Mutations in a nanobody designed against a bacterial MarR-type protein

The target was a bacterial protein with a MarR-type helix-turn-helix domain, a fold common among transcriptional regulators. Its site was largely helical, combining aromatic side chains (W40, Y44, W105, F112) with polar and acidic ones (E45, T48, S49, E136), and it included a loop from L108 to D110. All structures and binding outcomes described here were computed, and none was measured in an assay.

Target sequence: MSEPPPEPTSIGTWAKRYYYANRAAVEAVLRPHGLGSTQWAVLYELTTSGPTSQRDLGRVLHIERASLSGVVATLVRKGLVEQTPSETDQRQRLVMLTDAGRSVWKKLPDPFAEVRTVALEGVDAGEVATAIRVLERATAQVERHSFG

Starting nanobody: QVQLVESGGGPVEAGGSLRLSCAASGRTFSDYNVAWFRQAPGKEREFLSVLKGLILSTSIADSVKGRFTMSRDPAKITVYLQMNGLKPEDTAVYYCAAVDPNSMYSLRDPDNYKDWGQGTQVTVSS

The two are predicted to dock like this:
């Protein structure tokens, strides 16, 4: 007589739970600074890559066009970014940091580093590396596989 | 600190393709910023692409957009630069560079990278 193996705890369930916990924590770190996580992501992209079109921002950050437009408008209203016509394509507007945006950015904490420190306190580095490897490999195998 | 080793360079005819590899030892690339630069004789290092580990996004220089793509092997600590439609002006030493996930600086500036490979030569003949 054999029992079926116990159903394993889904890594997908815990990946999703951690994603939302992490996002909420990042939002909490940013809240005293008057920023949302999407606003932070735009400032991050402009800092690390320089002036960027809204189209490219949406693509790189995986943000829908309408949502991104609202975020950029808010950052413009806050004086943190500005838009200028692209020299190479007049139909595109480049989003870039203002001096005020650069000044705010320099004062911000790194919210991902802060949350990571809390999340991984007491967790062995080898276990962290294993978890990352498992999730990356599983994601790639699912993406490559043809599910009818 | 990570040690980086580029490979995959060599001679190639104009219009051809190459895939460069950058292998790391000592640490994973999972959250590091990893970039490709090149340096032609007598010129300064030119930014080509960066994979931003924190958000898993890729940025590519306009000069090579549409011809070069960057990717990584999730089962290995290796990143790749796929180069298509190669031209003689792509002849250069190609370097990979890495910096920890401190994301407060421009990643297009080679001075903001701490770890560099020794480079791999790409030579594109007419």
């Amino acid at each position: 007589m054999s029992e079926p193996p116990p159903e394993p705890t889904s890594i997908g369930t815990w990946a999703k739970r951690y994603y939302y916990a992490n996002r909420a924590a990042v939002e909490a770190v940013l809240r005293p600074h008057g920023l949302g996580s999407t606003q932070w992501a735009v400032l991050y992209e402009l800092t690390t890559s320089g002036p960027t079109s809204q189209r490219d921002l949406g693509r790189v950050l995986h943000i829908e066009r309408a949502s991104l437009s609202g975020v950029v408008a808010t950052l413009v209203r806050k004086g943190l970014v500005e838009q200028t016509p692209s020299e190479t394509d007049q139909r595109q507007r480049l989003v870039m940091l203002t001096d005020a945006g650069r000044s705010v950015w320099k004062k911000l904490p790194d919210p991902f580093a802060e949350v990571r420190t809390v999340a991984l306190e007491g967790v062995d580095a080898g276990e962290v590396a294993t978890a990352i490897r498992v999730l990356e490999r599983a994601t790639a195998q699912v993406e490559r596989h043809s599910f009818g | 600190q990570v040690q980086l080793v580029e490979s995959g360079g060599g001679p190639v005819e104009a219009g051809g393709s190459l895939r460069l590899s950058c292998a790391a030892s000592g640490r994973t690339f999972s959250d590091y910023n990893v970039a490709w630069f090149r340096q032609a004789p007598g010129k300064e290092r030119e930014f080509l692409s960066v994979l931003k580990g924190l958000i898993l996004s890729t940025s590519i220089a306009d000069s090579v957009k549409g011809r070069f793509t960057m990717s990584r092997d999730p089962a290995k600590i290796t990143v790749y630069l796929q180069m298509n439609g190669l031209k003689p002006e792509d002849t250069a030493v190609y370097y990979c560079a890495a910096v920890d996930p401190n994301s407060m600086y421009s990643l297009r500036d080679p001075d903001n990278y701490k770890d560099w490979g020794q480079g791999t030569q790409v030579t594109v003949s007419s």

Residues were numbered sequentially along each chain, not by an antibody convention. The 126-residue nanobody initially met the target through CDR2, CDR3 and framework residues R72 and P74. Each trial made one mutation in the parent sequence, the best design up to that point, and was compared with it.

Trial 1. The first mutation was S to N at position 106 in CDR3, where serine had grazed target T47 and T48. It was predicted to weaken binding and was not kept. Asparagine made the same marginal contacts, so these did not explain the loss.

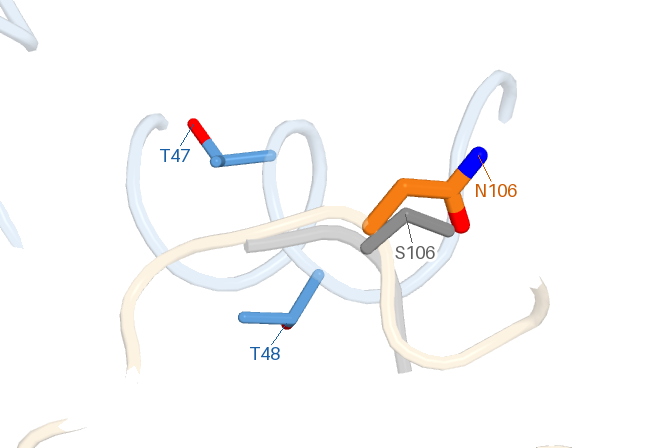
Binder S106N beside target T47 and T48, with the old side chain in gray, the new one in orange and target residues in blue. The close-ups each come from a single predicted structure, whose polar contacts are dashed; the text goes by what most predictions agree on, which may be fewer bonds.

Trial 2. CDR3 was mutated from L to Q at position 107. Leucine had rested against target T48, and their backbones shared a hydrogen bond. Predicted affinity fell, and leucine stayed. Glutamine preserved both interactions, but the nanobody shifted. The backbones of binder P101 and S103 gained hydrogen bonds to target Y44, while binder S59 lost its bond to target S49, and binder R72 and P74 let go of target E136. A polar amide may have held this spot less securely than a hydrophobic side chain.

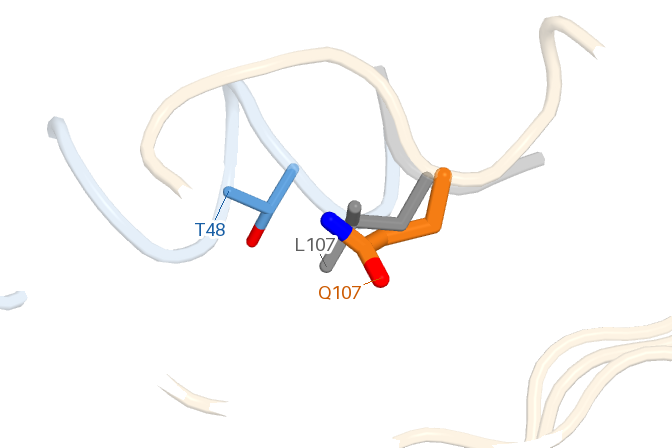
Binder L107Q next to target T48.

Trial 3. The mutation was K to H at position 52 in CDR2. Lysine had formed a salt bridge with target E45 and hydrogen bonds with target T48 and S49. The change was predicted to impair binding severely and was discarded. No reliable bound arrangement emerged. Histidine, shorter and mostly uncharged, probably could not replace the lysine amino group.

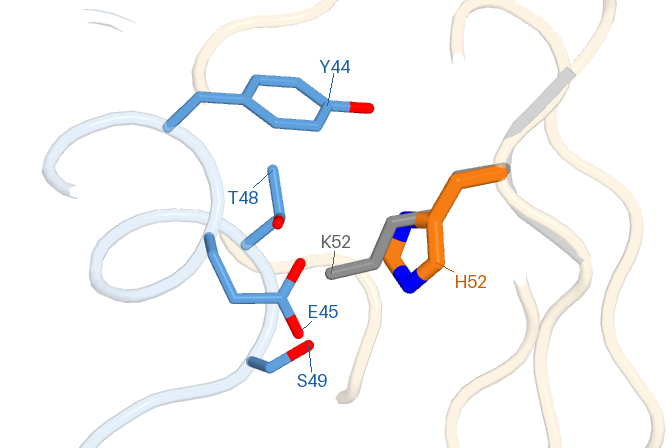
Binder K52H, overlaid on the parent's pose, with target Y44, E45, T48 and S49.

Trial 4. Next came P to M at position 101, a CDR3 site with no persistent target contact. Predicted affinity rose sharply, and this variant became the parent sequence. Methionine itself only brushed target Y44 and R116, but binder L54 now lay against target W40, and binder M104 against target Y44. The benefit may therefore have been indirect, with removal of the rigid proline letting the loops settle onto the aromatic surface.

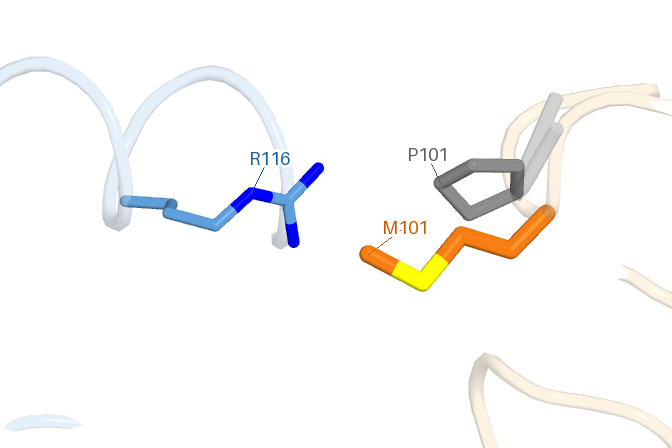
Binder P101M near target R116.

Trial 5. This trial tested M to R at position 104 in CDR3. Methionine had contacted target W40, Y44 and W105, with a backbone hydrogen bond to the last. The mutation was predicted to be harmless but of no benefit, so the parent sequence stood. Arginine kept the interactions with W105, gave up W40 and Y44, and hydrogen-bonded to the backbone of target W105 and L108. Binder S57 also contacted target V60. The new interactions plausibly offset the lost hydrophobic packing.

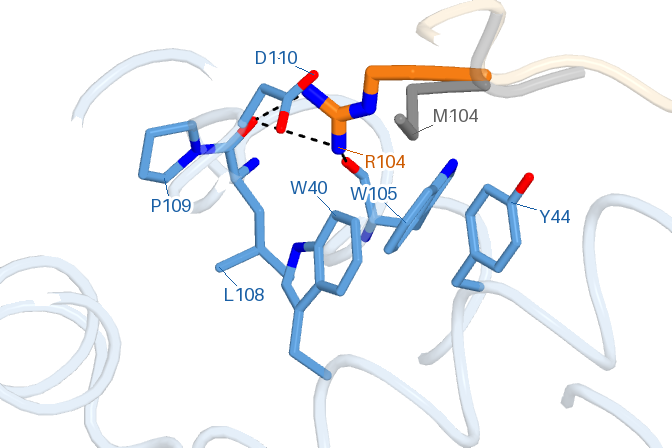
Binder M104R among target W40, Y44, W105, L108, P109 and D110.

Trial 6. The mutation K to D at position 52 replaced the lysine that linked target E45, T48 and S49. It was predicted to weaken binding greatly and was rejected. The nanobody could not be placed on the target with confidence. Aspartate lacked both the reach and the positive charge of lysine, and it may also have repelled E45.

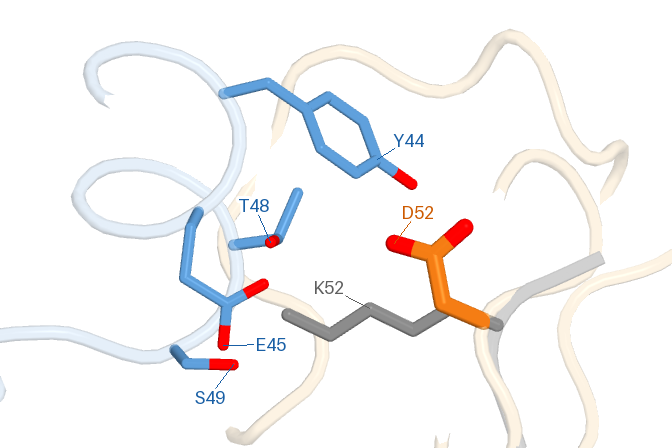
Binder K52D, superimposed on the parent's pose, with target Y44, E45, T48 and S49.

Trial 7. In CDR1, the mutation was N to L at position 33, where asparagine had made only glancing contact with target Y44. Predicted affinity fell steeply, and asparagine was retained. Leucine had no lasting target contact, and binder M104 came away from Y44, although binder R108 gained a hydrogen bond to the backbone of target S49. Asparagine may have supported the neighboring loops, but the contacts alone did not account for so large a loss.

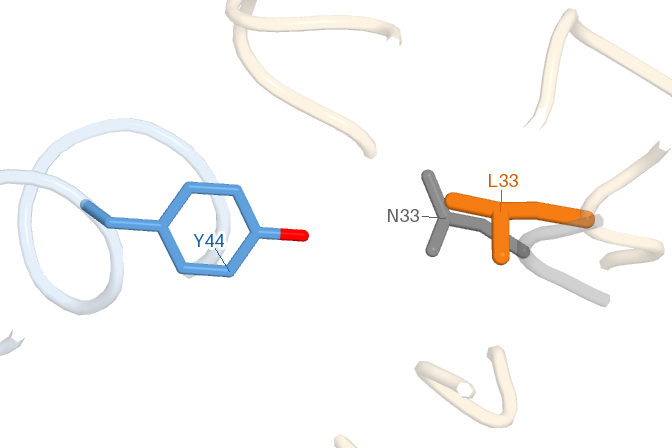
Binder N33L near target Y44.

Trial 8. CDR3 was changed from Y to L at position 105, whose tyrosine had skimmed target T47 and T48. Predicted affinity was essentially unchanged, and the mutation was not carried forward. Leucine touched the same threonines just as lightly, while binder M104 lost contact with target Y44. The tyrosine ring apparently supplied little that leucine could not.

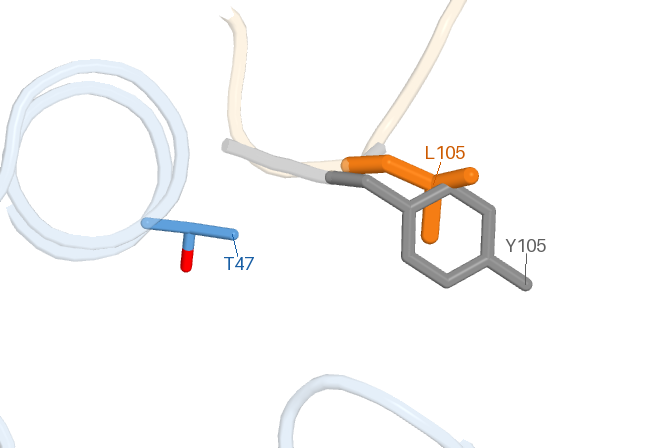
Binder Y105L beside target T47.

Trial 9. The mutation T to M at position 58 altered a CDR2 residue with no consistent target contact. It was predicted neither to strengthen nor to weaken binding, and threonine remained. Methionine just reached target V60, probably too lightly to matter.

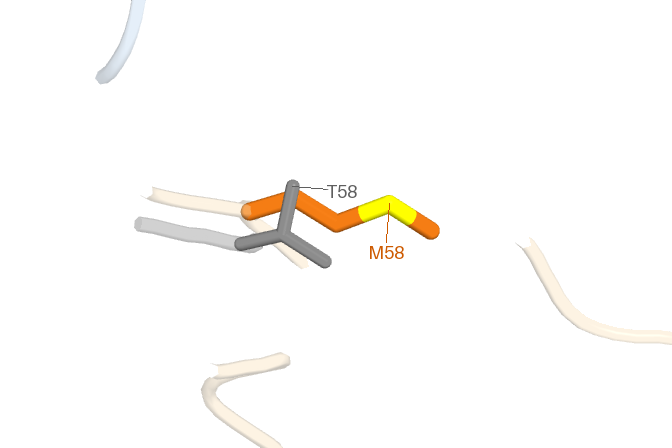
Close-up of binder T58M, with no target residue near enough to be drawn.

Trial 10. The mutation L to Q at position 107 was repeated, now in the parent sequence carrying M101. Leucine again had packing and a backbone hydrogen bond with target T48. Here the change was predicted to be very harmful, and it was dropped. Glutamine kept both interactions. Binder S57 gained contact with target V60 and binder S59 a hydrogen bond to target E45, but binder L54 left target W40. In both backgrounds, the damage suggested that leucine helped to seat the wider interface.

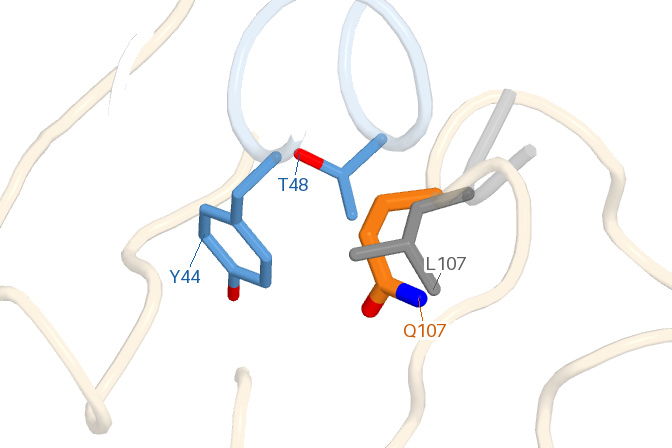
Binder L107Q with target Y44 and T48.

Trial 11. The next mutation was S to R at position 106, where serine lay at the fringe of target T47 and T48. This was predicted to impair binding markedly, leaving the parent sequence in place. Arginine lightly touched those residues and target G50, and binder S57 met target V60, but binder M104 lost its backbone hydrogen bond to target W105. Together with the asparagine result, this suggested that CDR3 needed a small residue here.

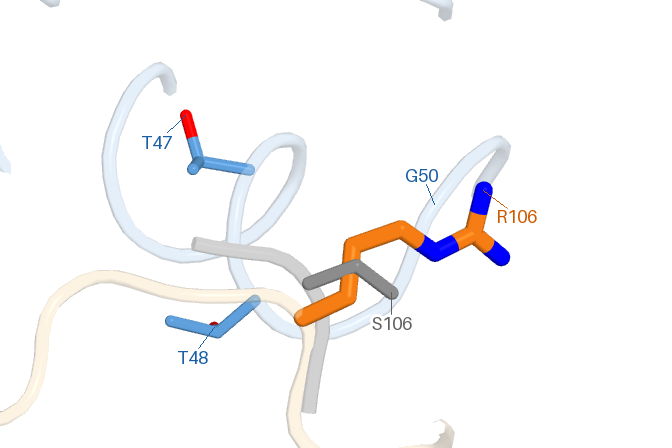
Binder S106R beside target T47, T48 and G50.

Trial 12. CDR2 was mutated from L to Y at position 54, where leucine had nestled against target W40, Y44 and F112. Predicted affinity declined, and leucine was kept. Tyrosine contacted the same aromatic residues and added a hydrogen bond to target D110. Binder R108 traded its packing against target S49 for a hydrogen bond to that residue's backbone. The larger, more polar side chain may have fitted less well, though the contacts offered no clear cause.

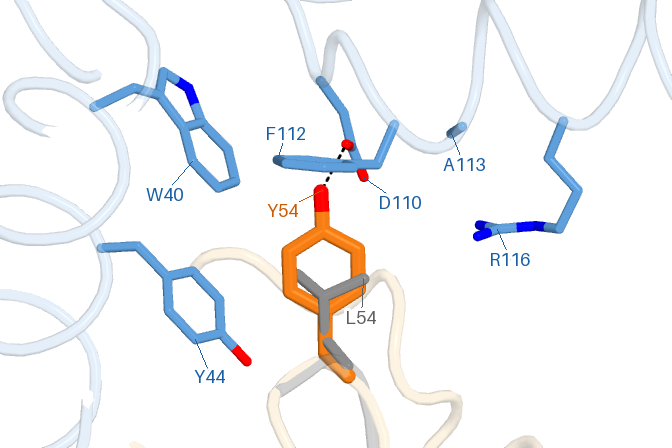
Binder L54Y among target W40, Y44, D110, F112, A113 and R116.

Trial 13. This trial introduced K to T at position 52, the residue bridging target E45, T48 and S49. Predicted affinity fell drastically, and the variant was set aside. As with histidine and aspartate, no dependable complex was obtained. All these replacements were shorter than lysine and lacked its full positive charge, so reach, charge or both probably mattered.

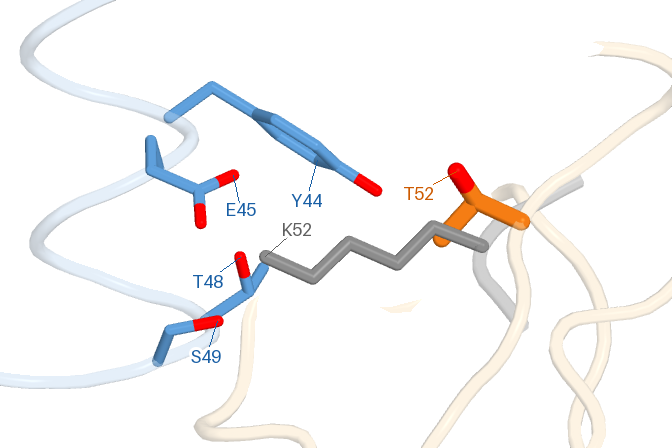
Binder K52T, laid over the parent's pose, with target Y44, E45, T48 and S49.

Trial 14. The mutation was R to Y at position 108 in CDR3, where arginine had leaned on target S49. It was predicted to be highly harmful and was not adopted. Tyrosine also leaned on S49, and binder S57 gained contact with target V60, so the contacts left the loss unexplained. Arginine's charge or flexibility may have been important.

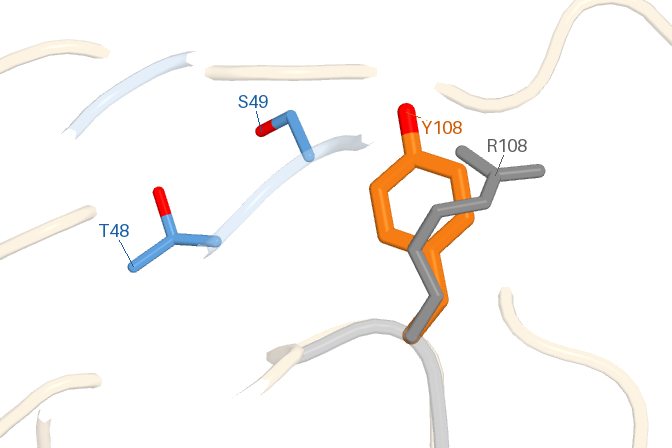
Binder R108Y next to target T48 and S49.

Trial 15. In CDR2, the mutation I to F at position 55 replaced a side chain that lay against target Y44. It was predicted to strengthen binding, and the variant became the new parent sequence. Phenylalanine contacted target W40, A41, Y44, L61 and F112, apparently filling a hydrophobic pocket that isoleucine had only bordered. Binder S57 gained a hydrogen bond to target E45 and contact with V60, while binder S59 lost its bond to target S49. Binder M104 exchanged target W40 and Y44 for P109.

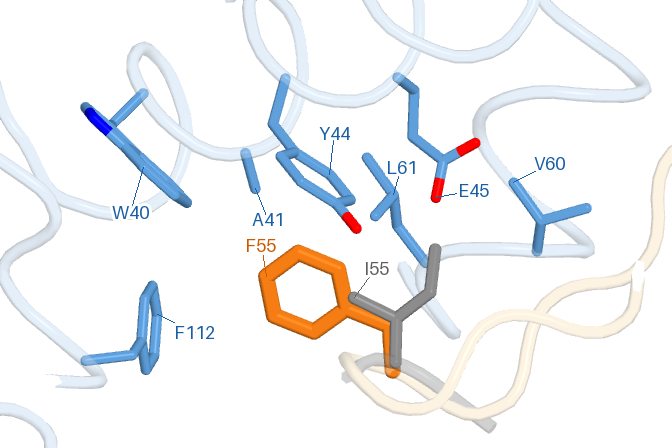
Binder I55F among target W40, A41, Y44, E45, V60, L61 and F112.

Trial 16. The mutation F to Y at position 55 added a hydroxyl to the ring surrounded by target W40, A41, Y44, L61 and F112. This was predicted to impair binding, so phenylalanine stayed. Tyrosine lost contact with W40 while keeping the rest, and binder S57 no longer hydrogen-bonded to target E45. The hydroxyl was probably too polar or too bulky for this pocket.

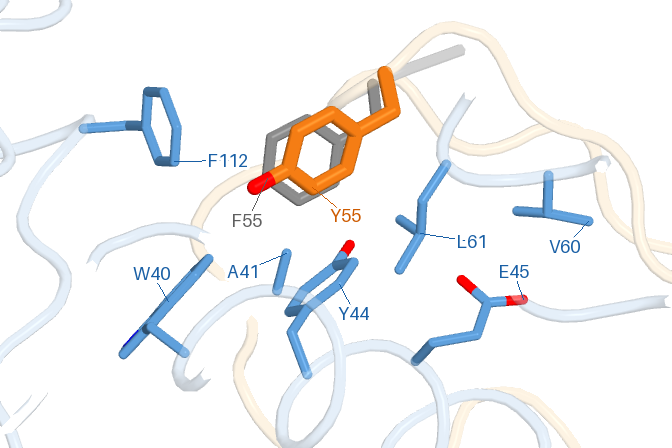
Binder F55Y among target W40, A41, Y44, E45, V60, L61 and F112.

The best design overall carried P to M at position 101 and I to F at position 55. It was predicted to bind far more strongly than the starting nanobody, and its interface was modelled with confidence.

Final sequence: QVQLVESGGGPVEAGGSLRLSCAASGRTFSDYNVAWFRQAPGKEREFLSVLKGLFLSTSIADSVKGRFTMSRDPAKITVYLQMNGLKPEDTAVYYCAAVDMNSMYSLRDPDNYKDWGQGTQVTVSS

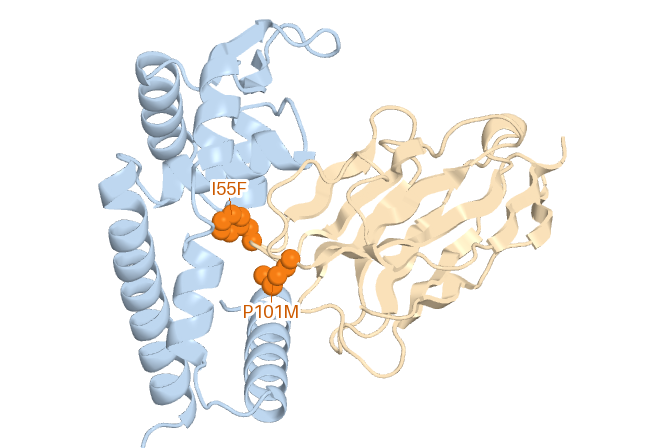
The final complex, with the target in pale blue, the binder in pale orange and the side chains that differ from the start as orange spheres.

The predictions favored a binder that paired a charged anchor with hydrophobic packing. Binder K52 provided the anchor at target E45, T48 and S49. Beside it, binder L54 and F55 covered the surface around target W40, Y44 and F112, where a nonpolar ring suited position 55 and tyrosine suited neither position. In CDR3, the predictions favored methionine over proline at 101, a small serine at 106, leucine at 107 against target T48, and arginine at 108 against target S49.

The final model also joined binder R72 and K76 to target E136 by salt bridges, and binder N102 and S57 to target R116 and E45, respectively, by hydrogen bonds, although none of these positions was mutated. Binder positions 58, 104 and 105 each tolerated the one alternative tried. The predictions argued against shorter neutral or acidic residues at 52, larger residues at 106, glutamine at 107, tyrosine at 108 and leucine in place of N33.